# Mutating a minibinder against an AbiEi antitoxin domain protein

The target is an AbiEi antitoxin C-terminal domain-containing protein from Candidatus Paceibacterota, and the sequence used may be just one domain of it. Its binding site combines helices, strands and loops, with aromatic residues and prolines among polar groups. The binder is a helical miniprotein of 63 residues.

Target sequence: MNIAALRSAIAASVFLDTQVRRVFVAESASNIRTQLSRWTTQGQLVRLKRGVYHFAERPIEELNLSQWLYTPSYISLETALNIQGILPDVAQQVTSITPTTTRSFQTAYGTYSYAKIKPALFFGFSSEGSGDQAYQLAHPEKAVLDYLYLRHVTSISEARLQLSRGFVRSRRFCAYLAQFPRRVSRVLEEVR

Starting binder: RRISRERQEAYLSFIEYAMRYFELSERDERFFRFYRRRFYKHGMTEEQAEQLIELIERVRRRQ

Modelled complex:
């Protein structure tokens, strides 16, 4: 296997070492691992974590990396709130939610963190972008509720959340809020 | 009782992700194909969603 053969076999920017093994069936797993490591050292690949790589010359969407690093998950909390203009501060990491286990990864593109939520609250997100660069992003209403809940926010104004009364009274916001513990609705009373 | 259509579509997308990118045993591939077809036609209960999450987590750990 050479790098040109790998580039031809994988059209996406990001890939797993397991995909390489499925395409190059005659190659041993040890040889594949050695070649991927060499090309990473040479700067032709970027290793995002064990078993996850991207072609250095191909563009990536940094939000898309979230699901490559840890799935099932969706982007929420500080990252989603900043994207949607509700929290003015730029998030220090790409923040995501998972129904499985809390984790974080240090990568060439910064820290990706995953906060556990119970499965019953794993909802309120949709795919953004297209193709192999798509990512799962919380709706604005869910990003707010996830944040209030998982960050144990007690004051909207101290958290600097830019919420309107119309937003917190909207149909979607109220439907999502009904699934959360009462302490979340109590925090929202200063806005309602 | 079935979970919302929004949640069902999200879980189907995670099945598609796992089937496309993960190395699956014959048994796990069969389970994912079964769940994909079933949920497309019949929807998903909360219990089924939790079972699917556990399956995805197990498969992910084996990668």
């Amino acid at each position: 296997m050479n790098i040109a053969a790998l580039r031809s076999a994988i059209a996406a920017s990001v890939f797993l070492d397991t995909q390489v093994r499925r395409v190059f069936v005659a190659e041993s797993a040890s040889n594949i691992r050695t070649q991927l490591s060499r090309w990473t050292t040479q700067g032709q690949l970027v290793r995002l974590k064990r078993g996850v790589y991207h072609f250095a010359e191909r563009p990536i969407e940094e939000l898309n990396l979230s699901q490559w690093l840890y799935t099932p998950s969706y982007i929420s909390l500080e990252t989603a709130l900043n994207i949607q203009g509700i929290l003015p501060d730029v998030a220090q990491q790409v923040t995501s939610i998972t129904p499985t286990t809390t984790r974080s990864f240090q990568t060439a593109y910064g820290t990706y963190s995953y906060a556990k939520i119970k499965p019953a609250l794993f909802f309120g997100f949709s795919s953004e972008g297209s193709g192999d660069q798509a990512y799962q992003l919380a709706h604005p209403e869910k990003a707010v509720l996830d944040y209030l809940y998982l960050r144990h926010v007690t004051s909207i104004s101290e958290a600097r959340l830019q919420l309107s009364r119309g937003f917190v009274r909207s149909r979607r916001f109220c439907a999502y809020l009904a699934q959360f513990p009462r302490r979340v609705s109590r925090v929202l009373e200063e806005v309602r | 009782r079935r979970i919302s259509r929004e949640r069902q579509e999200a879980y189907l997308s995670f099945i598609e992700y796992a089937m496309r990118y993960f190395e699956l045993s014959e048994r796990d591939e069969r389970f994912f194909r079964f769940y994909r077809r079933r949920f497309y036609k019949h929807g998903m209960t909360e219990e089924q969603a939790e079972q699917l999450i556990e399956l995805i987590e197990r498969v992910r750990r084996r990668q």

All structures and binding effects here are computed, and however reasonable they seem, none has been measured. Each mutant is made from the running best and compared with it. Mutations are always in the binder, and three-letter names denote target residues unless marked as the binder's.

1. The first mutant changes tyrosine 17 to tryptophan, in the binder's first helix. The tyrosine lies against target Gln67 and Thr71 and hydrogen-bonds to the Gln67 backbone. Computed binding goes up, and this becomes the running best. The tryptophan gives up the hydrogen bond but rests against Gln67 and Trp68, suggesting that a broad ring suits this patch better than a hydroxyl.

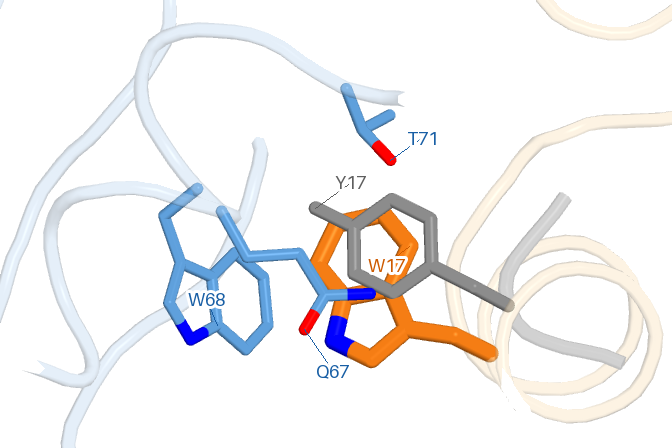
Tyrosine 17 to tryptophan beside Gln67, Trp68 and Thr71, with the old side chain gray, the new one orange and target residues blue. Throughout, dashed lines are the polar contacts of just the one model drawn; the text follows the consensus of the predictions, so the two can differ.

2. Tyrosine 21, which touches Gln19 and Trp68, goes to histidine, and glutamate 50, against Pro119, goes to arginine. Predicted binding is essentially unchanged, so the running best stays. The histidine keeps only Trp68 and the arginine finds no lasting partner, so the lost contacts seem to contribute little.

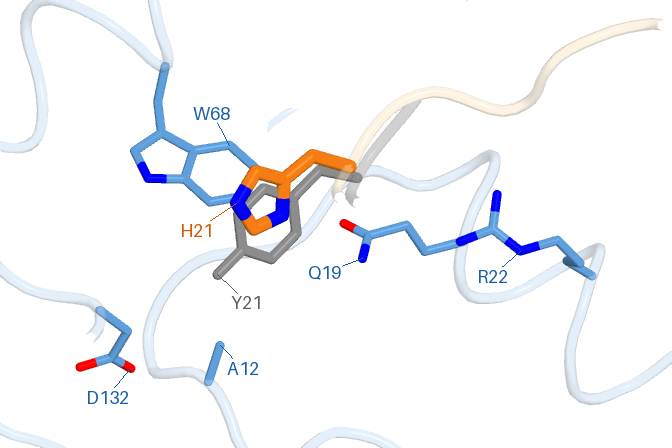
Tyrosine 21 to histidine, with target Gln19, Arg22, Trp68 and Asp132.

3. This mutant changes arginine 7 to glutamate and tyrosine 11 to methionine. The arginine hydrogen-bonds to the Phe122 backbone and leans on Phe123, while the tyrosine touches Phe122. The pair is predicted to impair binding greatly and is dropped. The glutamate keeps Phe123 and bonds to the Gly124 backbone instead, but the methionine loses touch with the target. Either the charge reversal or the missing ring could be responsible.

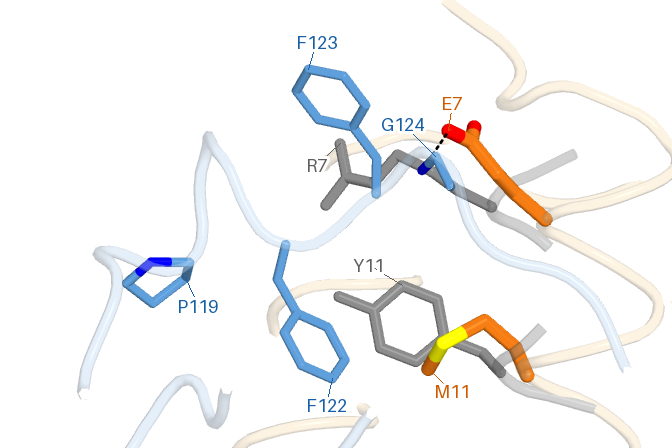
Arginine 7 to glutamate and tyrosine 11 to methionine, with target Pro119, Phe122, Phe123 and Gly124.

4. Methionine 19, which has no persistent contact with the target, is changed to leucine. Computed binding stays about level, and the methionine is retained. The leucine also stays clear of the target, which probably explains why the exchange matters so little.

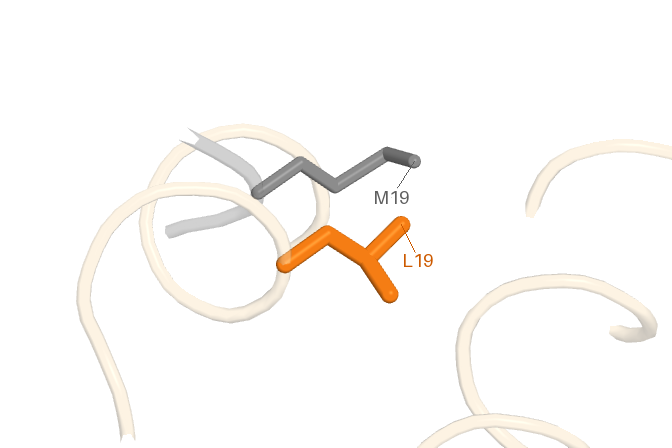
Methionine 19 to leucine, with no target residue near enough to draw.

5. Arginine 7, at the Phe122 backbone and Phe123, goes to glutamine, while glutamate 23, a loop residue grazing Thr18 and Arg22, goes to isoleucine. Predicted binding is reduced, and neither is kept. The isoleucine settles against Thr18. The glutamine holds Phe123 but loses the backbone hydrogen bond, a possible cost of its shorter reach.

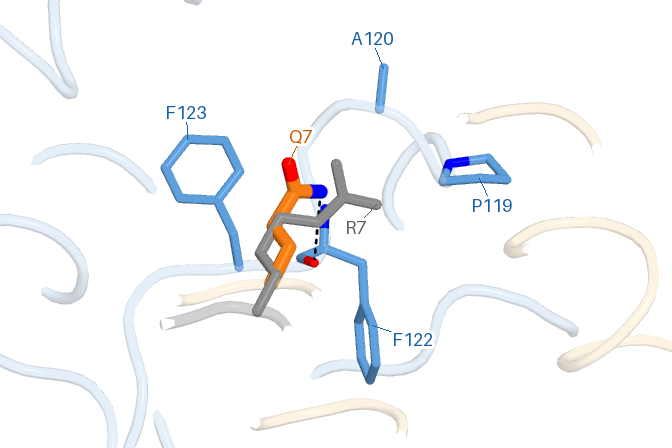
Arginine 7 to glutamine, with target Pro119, Ala120, Phe122 and Phe123.

6. Here the mutations are serine 13 to tryptophan and glutamate 23 to serine. The original serine hydrogen-bonds to Gln136, and the glutamate only brushes Thr18 and Arg22. Predicted binding is improved, and both enter the running best. The tryptophan spreads over Gln67 and Gln136, while the new serine hydrogen-bonds to Arg22 and the Thr18 backbone. Added buried surface and a better polar fit may both help, but their shares cannot be separated.

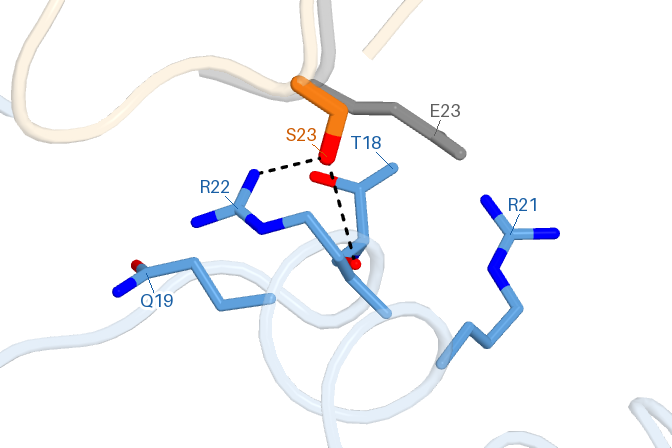
Glutamate 23 to serine, with target Thr18, Gln19, Arg21 and Arg22.

7. Arginine 7 to glutamine is now paired with isoleucine 53 to leucine, in the third helix. In this background the arginine bonds to the Pro119 backbone and touches Ala120 and Phe123, and the isoleucine sits against Pro99 and Pro119. Computed binding goes down, and the mutant is set aside. The leucine keeps both prolines, but the glutamine loses Phe123, and the binder's Phe14 slips off Phe122 and Phe125. The recurring decline hints that arginine is preferred, although it is never replaced alone.

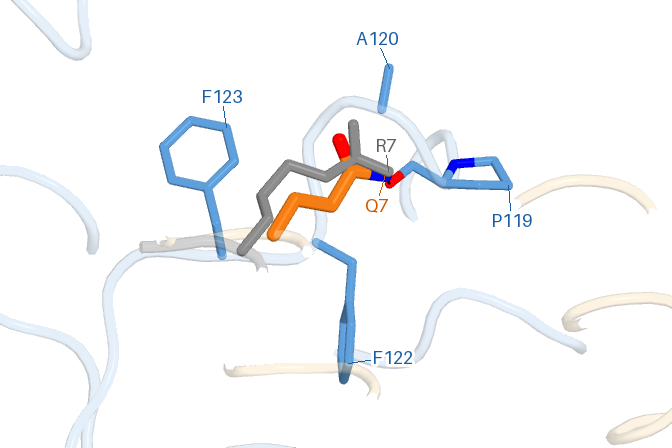
Arginine 7 to glutamine, shown with target Pro119, Ala120, Phe122 and Phe123.

8. The next mutant changes phenylalanine 22 to glutamine and glutamate 57 to threonine. The phenylalanine lies against Leu16 and Thr71, its backbone bonded to Arg22, and the glutamate touches Thr100. This combination is expected to hurt badly and is rejected. Both replacements only skim their former partners. A polar amide is probably a poor cover for Leu16, though the shortening at position 57 may also count.

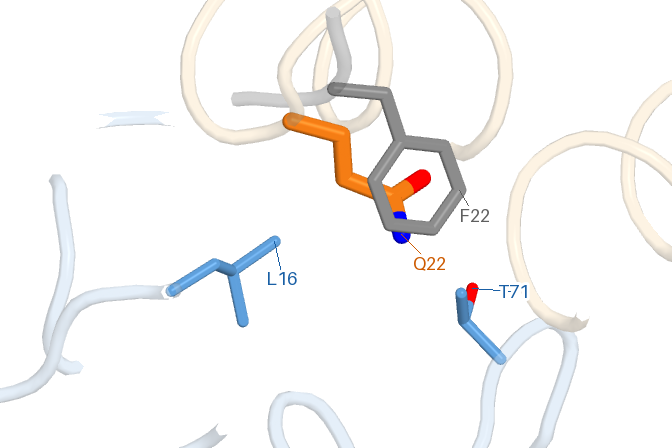
Phenylalanine 22 to glutamine, with target Leu16 and Thr71.

9. Tyrosine 11, against Phe122, goes to isoleucine, and tryptophan 13, across Gln67 and Gln136, goes to glutamine. Predicted binding is reduced, leaving the running best in place. The isoleucine makes no stable contact, and the glutamine hydrogen-bonds to Gln136 but leaves Gln67. The new bond apparently cannot make up for removing both rings.

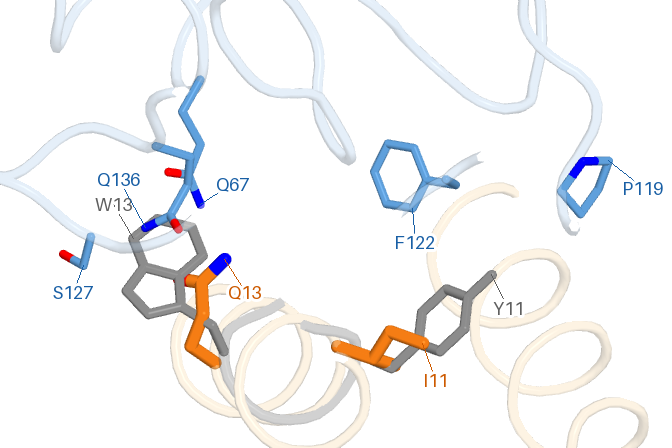
Tyrosine 11 to isoleucine and tryptophan 13 to glutamine, with target Gln67, Phe122 and Gln136.

10. Alanine 10 to tyrosine is combined with isoleucine 53 to leucine. The alanine touches Phe125, and the isoleucine touches Pro99 and Pro119. Computed binding goes down sharply, and both are discarded. The leucine keeps its partners, and the tyrosine reaches Pro72, Phe122 and Phe125 and bonds to the Ser73 backbone. However, the binder's Glu6 loses Tyr176 and its Trp13 loses Gln136, so the bulky ring may be displacing its neighbors.

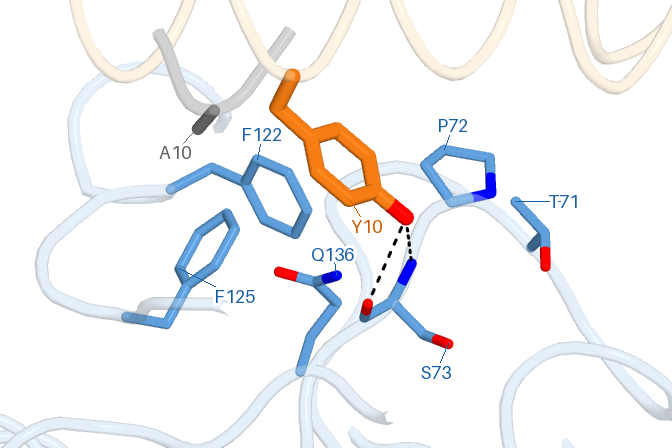
Alanine 10 to tyrosine, with target Pro72, Ser73, Phe122 and Phe125.

11. This mutant changes tryptophan 13 to valine and phenylalanine 14 to valine. The tryptophan covers Gln67 and Gln136, and the phenylalanine sits among those residues and Pro72, Ser73, Phe122 and Phe125. Predicted binding is about the same, and the running best stands. Position 13 loses contact, position 14 keeps only Pro72 and Phe122, and the binder shifts on the target. The contacts do not explain this tolerance, though the shift may compensate.

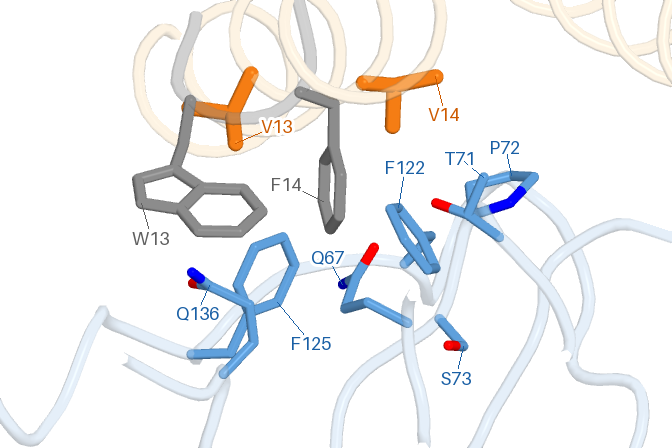
Tryptophan 13 to valine and phenylalanine 14 to valine, with target Gln67, Pro72, Phe122, Phe125 and Gln136.

12. Isoleucine 53, against Pro99 and Pro119, goes to glutamate, and arginine 60 goes to glutamate too. The arginine lies along Tyr70 and hydrogen-bonds to it and to the Thr71 backbone. A large drop in computed binding follows, and the mutant is abandoned. Position 60 gains a salt bridge to Arg103 but loses its former hydrogen bonds, and position 53 leaves Pro99. Carboxylates seem ill suited to replacing a hydrogen-bond donor and a nonpolar contact.

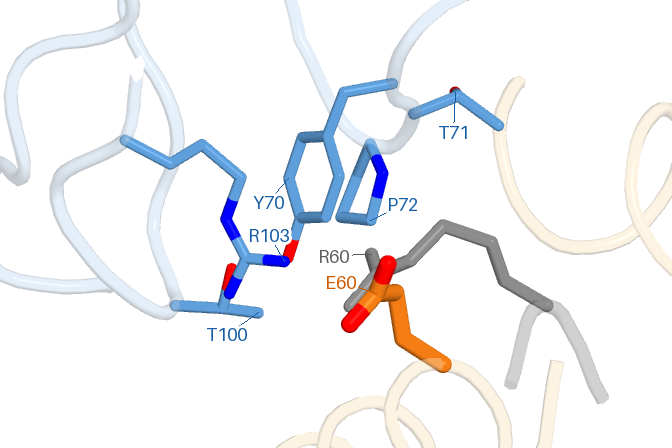
Arginine 60 to glutamate, with target Tyr70, Thr71, Thr100 and Arg103.

13. Methionine 19 to leucine returns, together with phenylalanine 22 to leucine. The methionine is away from the target, whereas the phenylalanine touches Leu16 and Thr71. Predicted binding is greatly reduced, and neither is adopted. The leucine at 22 keeps the backbone bond to Arg22 but loses both side-chain partners, and the binder's Ser23 loses its hydrogen bonds. Since the mutation at 19 is neutral alone in an earlier background, the missing ring is the likely cause.

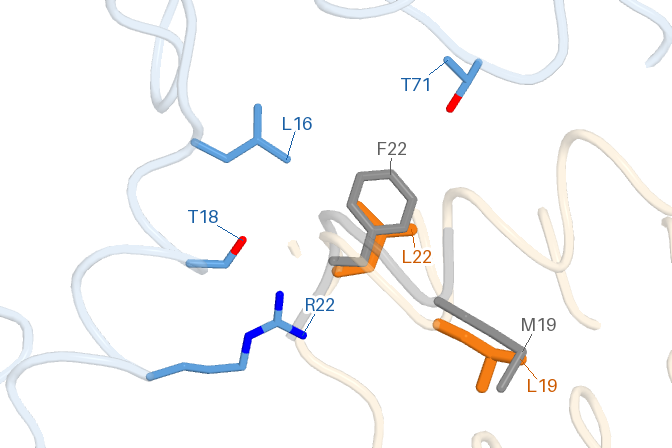
Methionine 19 to leucine and phenylalanine 22 to leucine, with target Leu16, Thr18, Arg22 and Thr71.

14. Tryptophan 17 to tyrosine accompanies glutamine 63 to aspartate. The tryptophan touches Gln67, Trp68 and Thr71, and the terminal glutamine hydrogen-bonds to Thr18. The pair is predicted to impair binding severely and is not kept. The tyrosine leaves Gln67 and bonds to Lys49, while the aspartate trades Thr18 for a salt bridge to target Arg50. The result fits the first mutant's preference for tryptophan, though the aspartate may add to the loss.

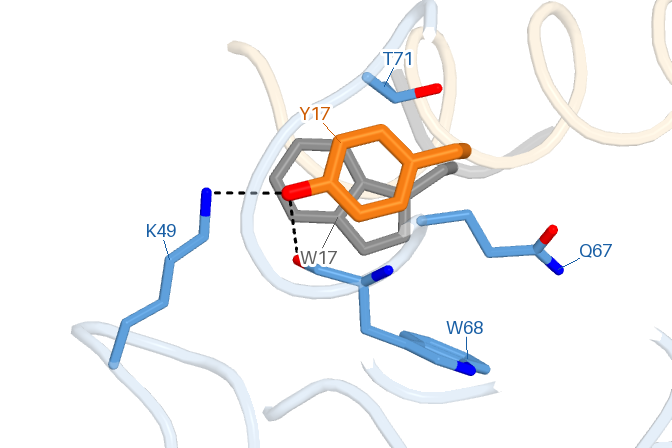
Tryptophan 17 to tyrosine, with the old binder laid onto the new pose and target Lys49, Gln67, Trp68 and Thr71.

15. Glutamate 6 goes to tryptophan and phenylalanine 14 to isoleucine. The glutamate hydrogen-bonds to Tyr176 and the Gly124 backbone, and the phenylalanine occupies the patch around Pro72, Phe122 and Phe125. Computed binding hardly moves, so the running best remains. The isoleucine retains only Pro72 and Phe122, while the tryptophan meets Phe123, Ala175, Tyr176 and Gln179. A gain at one position may offset a loss at the other.

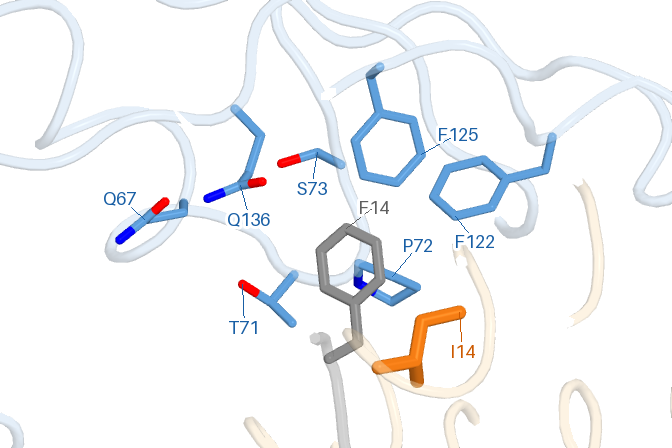
Phenylalanine 14 to isoleucine, with target Pro72, Ser73, Phe122 and Phe125.

16. In the third helix, glutamine 51 goes to glutamate and isoleucine 56 to phenylalanine. The glutamine has no regular target partner, and the isoleucine touches Thr71 and Pro72. The pair is expected to help and is carried into the running best. The phenylalanine rests on Pro72, the glutamate stays off the target, and the binder's Trp13 gains Ser127 and Ala134. Aromatic rings often pair well with proline, making position 56 the likelier contributor, although it is not tested alone.

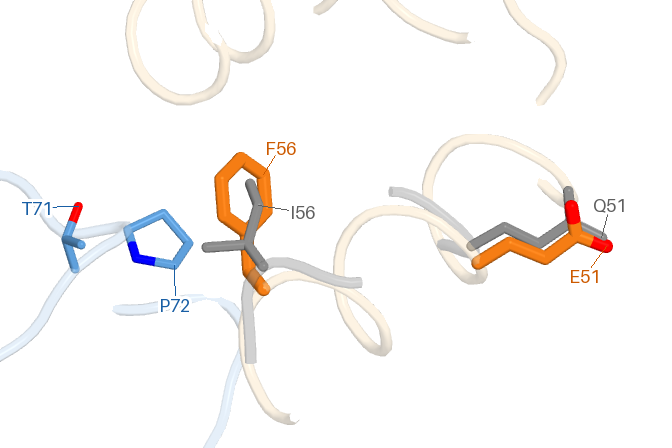
Glutamine 51 to glutamate and isoleucine 56 to phenylalanine, with target Thr71 and Pro72.

17. Phenylalanine 14 to methionine is tested alone. The ring touches Gln67, Pro72, Ser73, Phe122, Phe125 and Gln136. Computed binding goes down steeply, and the phenylalanine stays. The methionine holds only Pro72, and the binder's Trp13 loses Gln67, Ser127 and Ala134. Valine and isoleucine, tolerated in earlier pairs, both keep Phe122, so bridging Pro72 and Phe122 may matter more than being aromatic.

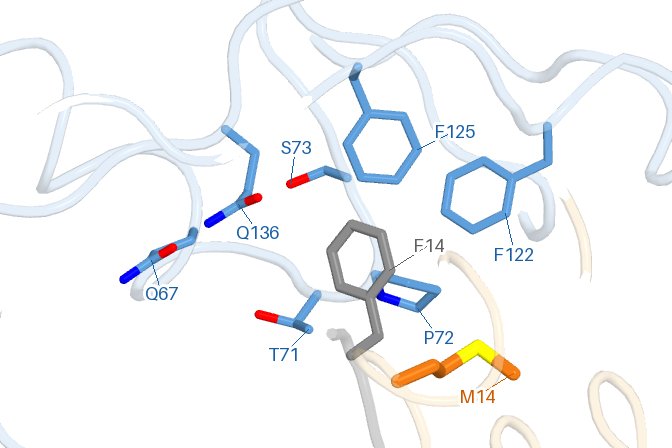
Phenylalanine 14 to methionine, with target Gln67, Pro72, Phe122, Phe125 and Gln136.

18. Alanine 10, against Phe125, again goes to tyrosine, while isoleucine 53, against Pro99, Thr100 and Pro119, goes to serine. Predicted binding is much reduced, and the mutant is declined. The serine loses hold of the target. The tyrosine reaches Pro72 and Phe122 as well as Phe125, but the binder's Tyr11 loses Phe122 and its Trp13 loses Ser127 and Ala134. Crowding is again plausible, though both mutants with this tyrosine also alter position 53.

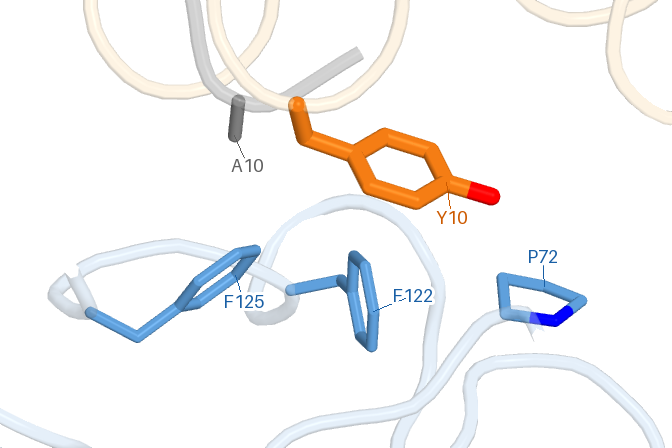
Alanine 10 to tyrosine, with target Pro72, Phe122 and Phe125.

The best design overall is mutant 16. It carries serine 13 to tryptophan, tyrosine 17 to tryptophan, glutamate 23 to serine, glutamine 51 to glutamate and isoleucine 56 to phenylalanine. Its interface is modelled with confidence, and its predicted binding is far better than that of the starting design.

Final binder: RRISRERQEAYLWFIEWAMRYFSLSERDERFFRFYRRRFYKHGMTEEQAEELIELFERVRRRQ

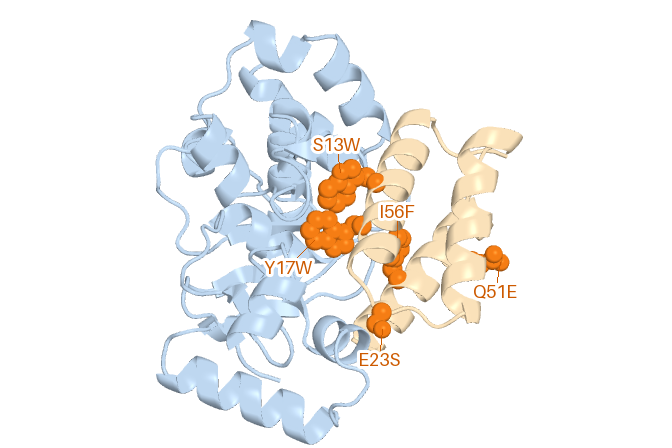
The whole final complex, with the target pale blue, the binder pale orange and side chains that differ from the start as orange spheres.

For this target, the predictions favor broad nonpolar side chains along the binder's first helix and the following loop. The best supported are tryptophan at 17 against Gln67 and Trp68, phenylalanine at 14 bridging Pro72 and Phe122, and phenylalanine at 22 against Leu16 and Thr71. Paired mutations also suggest tryptophan at 13 over Gln136, tyrosine at 11 beside Phe122, phenylalanine at 56 on Pro72 and isoleucine at 53 against Pro99 and Pro119. Arginines at 7 and 60 appear useful for donating hydrogen bonds to the target's loops. Positions 19, 21 and 50 tolerate the replacements tried.

The predictions argue against methionine at 14 and smaller side chains at 22. Less directly, they disfavor bulk at 10, polar residues at 53 and acidic residues at 7 and 60. A new hydrogen bond or salt bridge is not expected to help if it comes at the expense of these contacts.